The binder covered a patch of the UPF0179 protein DSO09_04910, from Candidatus Verstraetearchaeota, in which several loops lay beside strands and short stretches of helix. This surface mixed nonpolar side chains, among them leucines, an isoleucine and prolines, with polar residues and exposed backbone groups. The binder was a helical miniprotein of 64 residues. All structures were computed, and the effect of each replacement was inferred from how a prediction model rated the interface, with nothing measured experimentally.

Target sequence, possibly a single domain of the protein: MKVYARPERFIMERREIITLLGNAKKGMKFIAINPPDLCKSCKLFSICLERLVPGRKYEVIEVRDKQHYCQLSNEKINVVKVIEEPIEIALRKQIAIEGAIIKFSWNECNEFKCKLRELCKPLGLNIGDRIKIIKILEDLSEMAFCGEEIVKAKAIII

Starting binder sequence: NALRELVRLYLKYRREGKSQSSFIKAVAPFIKRLMEEGRFDDAEAVFKQFSEEERKEILKEIAK

Backbone model:
């Protein structure tokens, strides 16, 4: 049945990335984070960190036997294949429609003590990034110091 | 050396799925330890690995 294979196969192939990860196991998930500056000049940077976007989530779908040696940490690391996972973000309820593709944006917020800040301005998204809303999760409005109607959503960057 | 320790800390946090802010907060006590040991050049070298925004967060955490 071509219908079942094409959409899923296309999506998975589009998001498969080869990178390096120590002590990797198939099925483990991680969030990319900004490296120390010296990692950006490492000879392995292009395959190790450059292919990943800080703030985005990944799942290991394959651990290959091939290893590299990280001269900075003095540790062996495996070649792995990862797929980008949806991330959890906070969106205004009015625009949070499952299946919708929207341009990500946020308003300046002066509520510095608000616990939702990292969801409202996630590291892995910039204004203008196109996202697909995969699933609407819980209502976060009671936690929002700004008084806006806010929901948590799973979203994937296109 | 101190930069190697920093890279190991980074890779640990990345592998464990920890957030950027959690990693930055963990750098603060590492720098404090270097300073308490009199390793000021090492502390400066570690601190210089971060952006201005990240440095600001590290300093805020150190001040706690």

In the starting model, the binder's first helix supplied most of the contacts. Its Arg4 and Arg8 met the target around Ser73, Leu6 and Val7 lay against the target's Pro36 and Leu38 respectively, Tyr10 ran along the target loop from Ile33 to Pro36, and Arg14 reached the backbone of the target's Leu20. From the second helix, Gln20 and Phe23 approached the target's Ile33, while Ser21 hydrogen-bonded to its Glu118. Gln49, in the third helix, bonded to the target backbone at Asp37 and Leu38. Each trial was compared with the parent sequence, meaning the best design up to that point.

The first trial, Q20V, caused a large decrease in predicted affinity. The binder's Gln20 had rested against the target's Ile33, Asn34 and Leu123 and formed a hydrogen bond to the Asn34 backbone. With valine, the binder could not be placed reliably. A short, branched hydrocarbon has neither the reach of glutamine nor its amide, and either loss may have mattered.

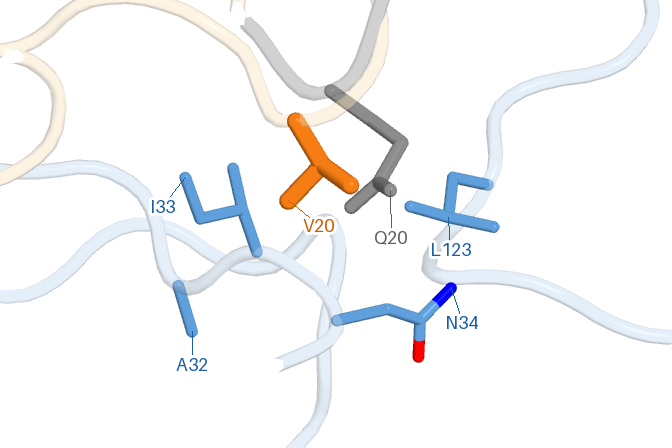
Q20V overlaid on the parent's pose near Ile33, Asn34 and Leu123, with the old side chain gray, the new one orange and target residues blue. Here and below, any dashes link polar atoms that lie close in one sampled model; the text counts only contacts that most of the models share.

G17R was strongly disfavored by the calculation. Gly17, in the loop after the binder's first helix, had only grazed the target strand at Lys29, Phe30 and Ile31, and the arginine variant had no dependable binding geometry. Glycine fits tight spaces and permits unusual backbone angles, so a long cationic side chain may have crowded the strand or strained the loop.

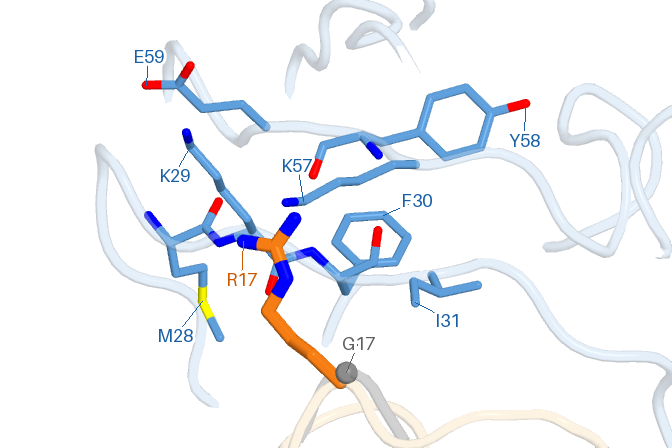
G17R overlaid on the parent's pose, beside target residues Lys29, Phe30 and Ile31.

The Q20E variant was expected to be a much weaker binder. Its position on the target was uncertain, although glutamate has nearly the shape of the glutamine that had bonded to the Asn34 backbone. Glutamate cannot donate a hydrogen bond, however, and would bring a charge next to the target's Ile33 and Leu123. Shape alone appeared insufficient here.

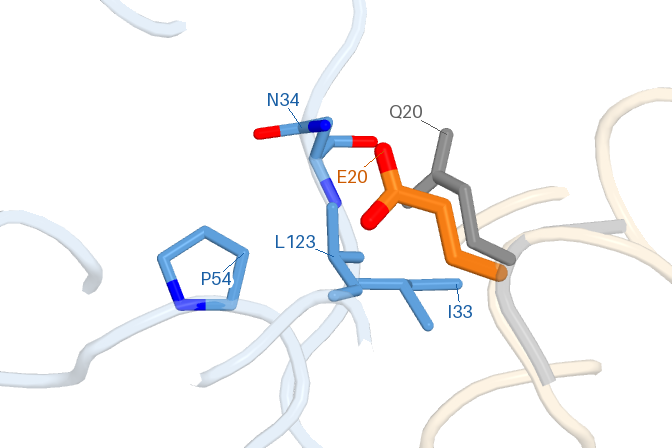
Q20E overlaid on the parent's pose, with target residues Ile33, Asn34 and Leu123.

With F23Y, predicted affinity increased. The ring in the binder's second helix lay against the target's Ile33 both before and after the replacement. Elsewhere, Glu54 in the binder's fourth helix gained a hydrogen bond to the target's Asn34, while Val7 lost contact with the target's Cys39. Tyrosine preserved the aromatic surface and added a hydroxyl, but no new target contact was assigned to it, so the benefit may have come indirectly through a small adjustment of the helices. This variant became the parent sequence.

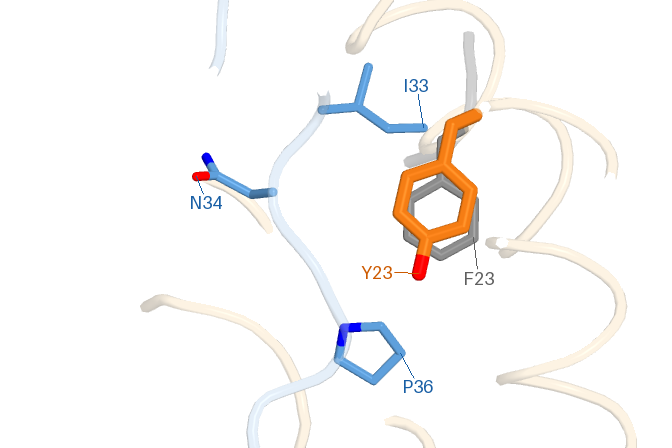
F23Y with target residues Ile33, Asn34 and Pro36.

R8G was predicted to destabilize the complex severely. Arg8, in the binder's first helix, had lain against the target's Ser73, hydrogen-bonded to its backbone and formed a salt bridge with Glu75. Glycine kept no consistent contact, and the binder's Arg15 also lost a contact it had in the parent with the target's Leu21. Removing the side chain probably cost both packing and polar interactions, and glycine also tends to loosen helices.

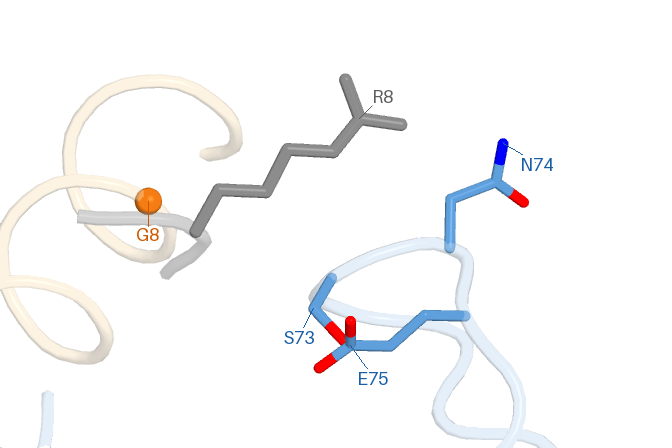
R8G with target residues Ser73, Asn74 and Glu75.

Y13H underperformed in silico by a wide margin. Both tyrosine and histidine at this first-helix position merely brushed the target's Ile33, so direct contact did not explain the result. The changes fell on neighboring binder residues: Arg14 lost a hydrogen bond to the backbone of the target's Cys48, and Arg15 left Leu21. The large tyrosine ring may have helped hold this part of the binder in position.

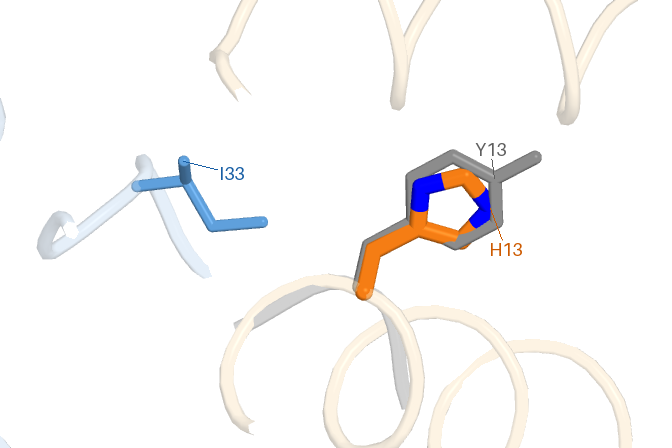
Y13H beside the target's Ile33.

Predicted affinity fell sharply with R15E. Arg15, near the end of the binder's first helix, had leaned on the target's Leu21, whereas glutamate touched Gly22 and hydrogen-bonded to Asn23. Meanwhile the binder's Arg4 lost its bond to the Leu72 backbone, and Arg14 lost its hold on Cys48 and Leu49. The new hydrogen bond evidently did not compensate for what seemed to be a shift along the whole helix.

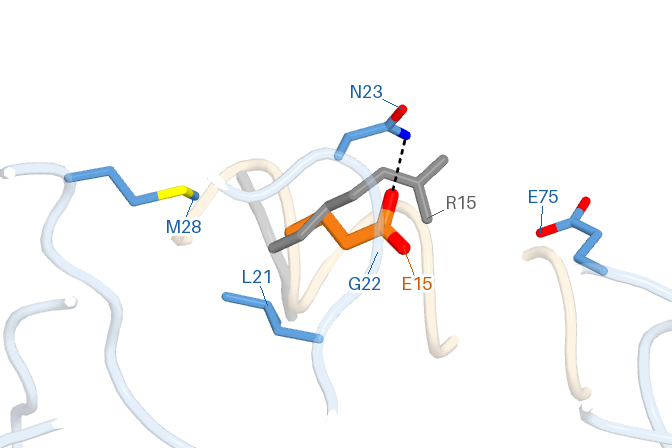
R15E with target residues Leu21, Gly22 and Asn23.

The calculation heavily disfavored R8E. In place of the parent's contacts from Arg8 to the target's Ser73 and Glu75, it gave no trustworthy arrangement of the complex. Glutamate cannot donate a hydrogen bond to a backbone carbonyl and would be expected to repel Glu75. Together with the glycine result, this suggested that the site suited a long side chain bearing donors.

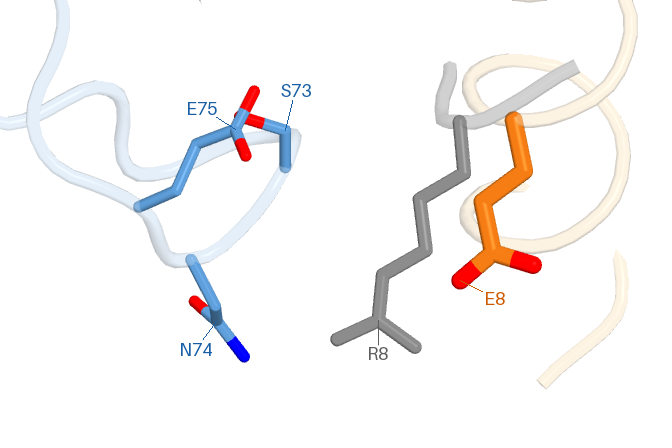
R8E with target residues Ser73, Asn74 and Glu75.

Q20L was expected to make a far weaker binder, and the model could not settle on where it sat. Leucine might have offered nonpolar surface to the target's Ile33 and Leu123, but could not reproduce the hydrogen bond to the Asn34 backbone. Valine, glutamate and leucine all lacked the neutral amide of the binder's Gln20, which pointed to that group as the likely requirement.

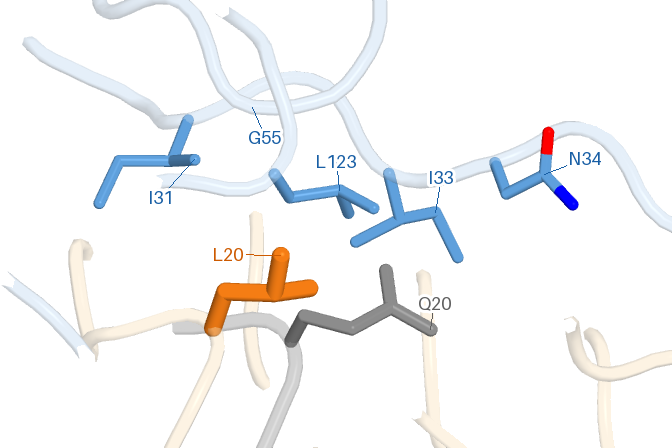
Q20L with target residues Ile33, Asn34 and Leu123.

R4Y greatly decreased predicted affinity. In the parent sequence, Arg4 near the start of the binder's first helix lay along the target's Ser73 and Asn74 and hydrogen-bonded to the backbone of Gln71 and Leu72. The tyrosine variant had no well-defined docking position. A rigid ring with a hydroxyl was probably less able to follow this polar loop than a flexible chain ending in a guanidinium group.

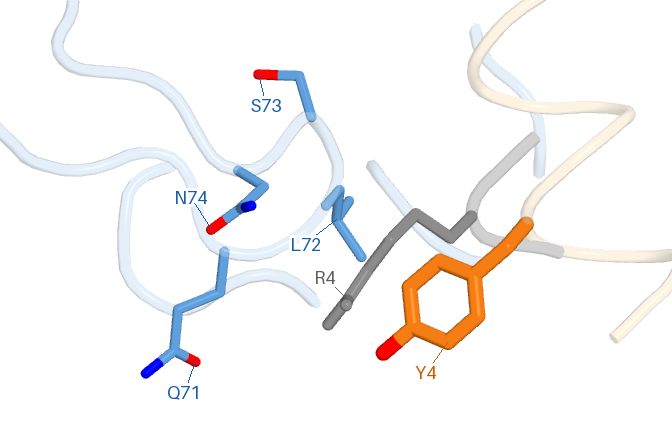
R4Y with target residues Gln71 through Asn74.

R15S underperformed in silico, though less severely than the glutamate replacement at the same position. Serine only skimmed the target's Leu21, Gly22, Asn23 and Met28, and the binder's Arg4 again lost its bond to the Leu72 backbone. Both replacements gave up close contact with Leu21, suggesting that arginine's long aliphatic stem was useful. Serine's lack of negative charge may have limited the damage.

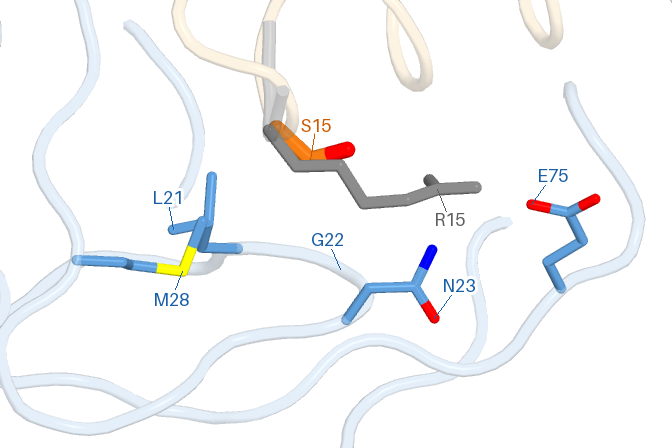
R15S with target residues Leu21, Gly22, Asn23 and Met28.

Y13V was predicted to destabilize the complex markedly. Valine actually made firmer contact with the target's Ile33 than tyrosine had, and the binder's Arg15 gained contact with Met28. Toward the other end of the helix, however, Arg4 came away from the target's Ser73 and Asn74, and Arg8 lost its bond to the Ser73 backbone. As with histidine, a smaller residue at position 13 seemed to disturb the seating of the helix.

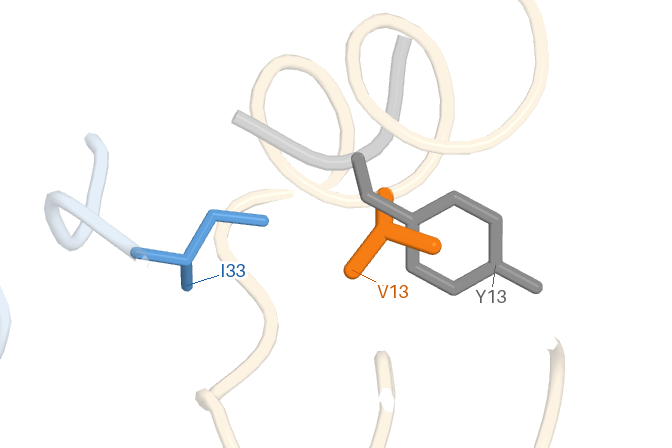
Y13V beside the target's Ile33.

The R14Y variant fared much worse in silico than the parent sequence. Arg14, in the binder's first helix, had hydrogen-bonded to the backbone of the target's Leu20 and Cys48 while lying against Ile33 and Leu49. With tyrosine, no reliable complex emerged. Arginine combines a nonpolar stem with a tip rich in donors, and tyrosine presumably could not bridge these separate stretches of backbone.

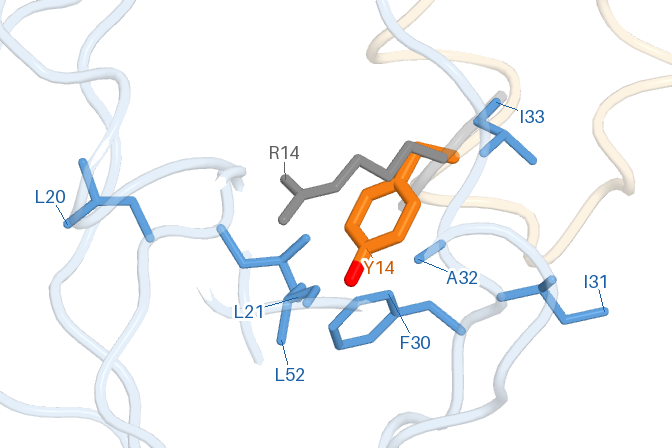
R14Y overlaid on the parent's pose, with target residues including Leu20, Leu21 and Ile33.

L6V brought a steep decrease in predicted affinity. Valine retained the contact that Leu6, in the binder's first helix, had made with the target's Pro36. Yet the binder's Arg4 lost its bond to the Leu72 backbone, and Arg8 its salt bridge with Glu75. Valine is shorter than leucine and less comfortable in a helix, so it may have reached the proline at the expense of its neighbors' alignment.

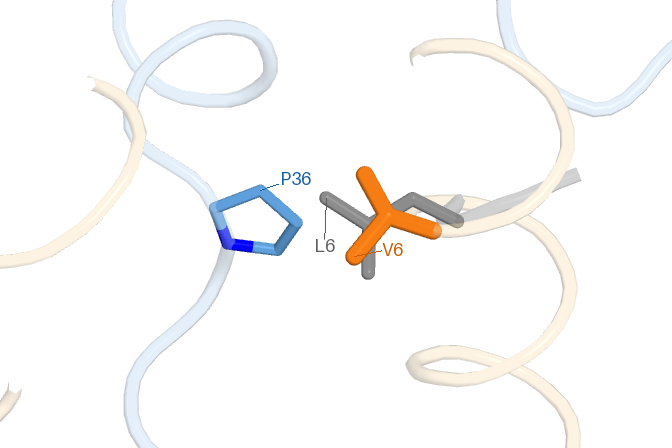
L6V beside the target's Pro36.

R4F was likewise strongly disfavored by the calculation, which left the binder's placement unresolved. Phenylalanine had no side-chain donor to replace the bonds from Arg4 to the backbone of the target's Gln71 and Leu72. The similar results with both aromatic residues suggested that this loop preferred a flexible, polar partner.

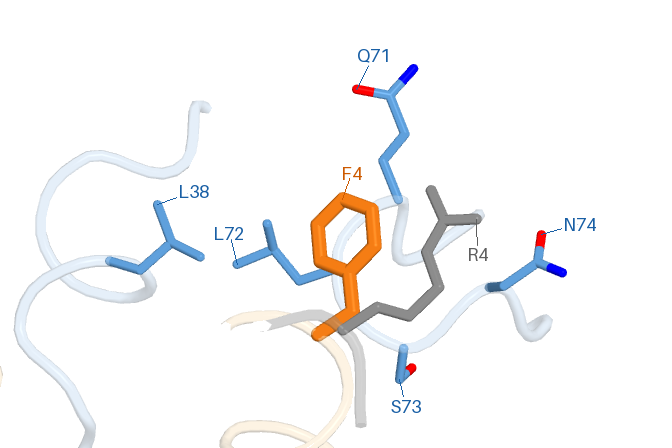
R4F with target residues Leu38 and Gln71 through Asn74.

With L6D, the design was expected to be a considerably weaker binder. Leucine had covered the target's Pro36, whereas the aspartate variant yielded no credible bound arrangement. A carboxylate is costly to strip of water against a proline ring. Aspartate also shared valine's short reach, consistent with a need for both length and hydrophobicity at binder position 6.

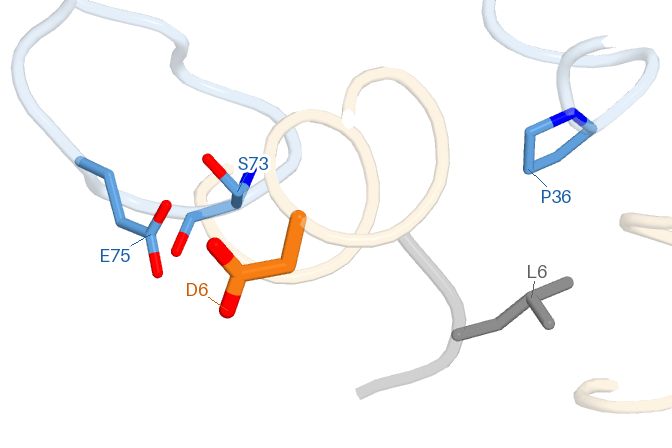
L6D overlaid on the parent's pose, with target residues Pro36, Ser73 and Glu75.

L11H outperformed the parent sequence in silico. Leu11, in the binder's first helix, had made only glancing contact with the target's Cys70, Ser73 and Glu75. Histidine remained loosely engaged but also approached Cys48 and Ile77. The binder's Arg14 gained contact with the target's Leu21, while Arg8 lost its salt bridge with Glu75, which was therefore apparently dispensable in this setting. A flat, polar ring may have suited this mixed surface, although such light contacts did not fully explain the gain. His11 joined Tyr23 in the new parent sequence.

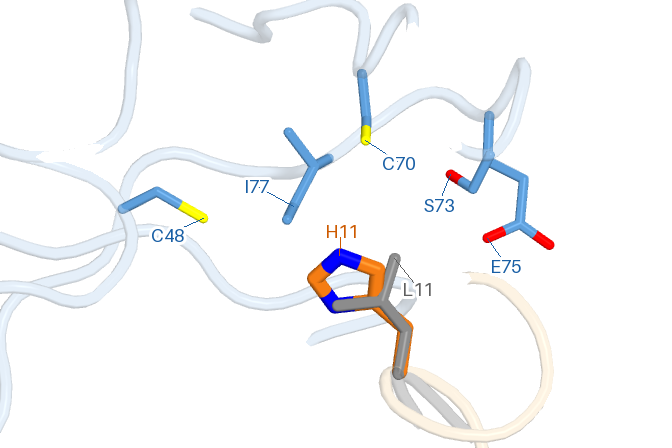
L11H with target residues Cys48, Cys70, Ser73, Glu75 and Ile77.

Y23I was predicted to destabilize the complex greatly. The binder's Tyr23 had rested against the target's Ile33, and with isoleucine the binding mode became uncertain. Since both phenylalanine and tyrosine had supported this contact, hydrophobicity alone seemed inadequate. A broad aromatic ring probably filled the space, or braced the second helix, in a way that a branched chain could not.

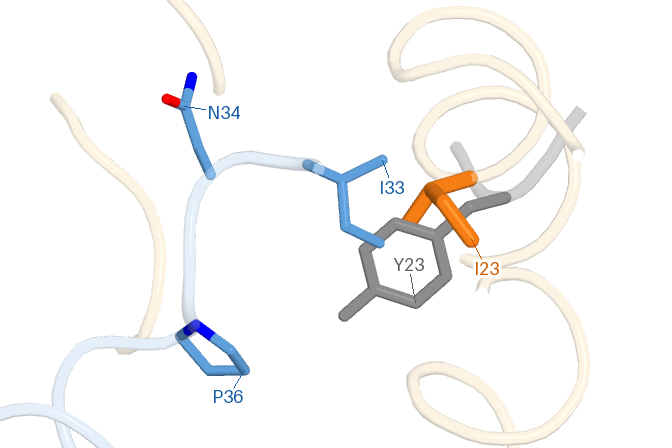
Y23I with target residues Ile33, Asn34 and Pro36.

V7I left predicted affinity essentially unchanged. Val7, in the binder's first helix, had contacted the target's Leu38, Leu72 and Ser73, and isoleucine exchanged Leu38 for Pro36 while keeping the others. The binder's Arg8 regained its salt bridge with Glu75, but Gln49 lost its packing against Leu38. The extra carbon appeared to redistribute contacts without net benefit, and the parent sequence kept valine.

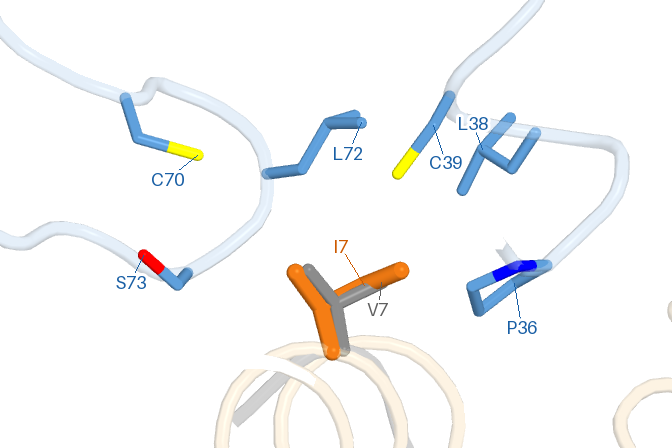
V7I with target residues including Pro36, Leu38, Leu72 and Ser73.

The best design overall was F23Y+L11H, which had a confidently modelled interface and was expected to be a much stronger binder than the starting design.

Final binder sequence: NALRELVRLYHKYRREGKSQSSYIKAVAPFIKRLMEEGRFDDAEAVFKQFSEEERKEILKEIAK

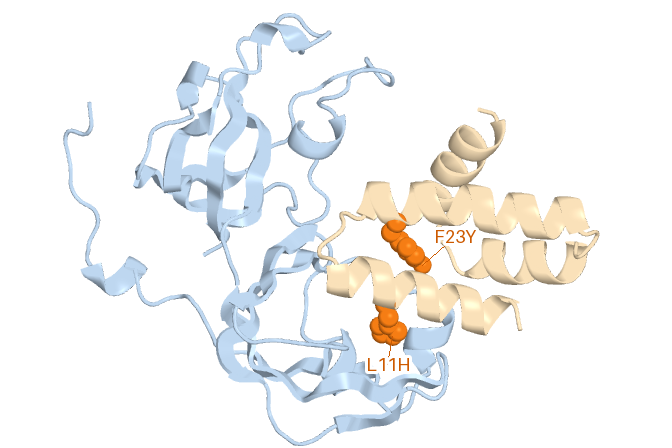
The final complex, with the target pale blue, the binder pale orange and the side chains changed by F23Y+L11H as orange spheres.

Taken together, the predictions favored a binder that combined nonpolar packing with hydrogen bonds to the target's exposed backbone. Around the target loop from Ile33 to Pro36, they favored leucine at binder position 6, the glutamine amide at 20 and an aromatic ring, preferably tyrosine, at 23. The binder's Tyr10, Ser21 and Gln49 kept their contacts, and Glu54 added a bond to the target's Asn34, but none of these was varied. Along the first helix, arginine was preferred at positions 4 and 8 facing the target's Ser73 region, at 14 bridging the Leu20 and Cys48 backbones, and at 15 against Leu21. Position 7 accepted valine or isoleucine, and histidine was favored over leucine at 11.

The calculations argued against aromatic rings in place of the binder's Arg4 or Arg14, acidic residues at positions 6, 8, 15 and 20, aliphatic substitutes for Gln20 or Tyr23, and shortening the side chains at 6, 8 and 15. They also favored leaving Tyr13 and Gly17 intact, although both scarcely met the target. A new local contact was no sign of higher predicted affinity when the first helix lost its hold elsewhere.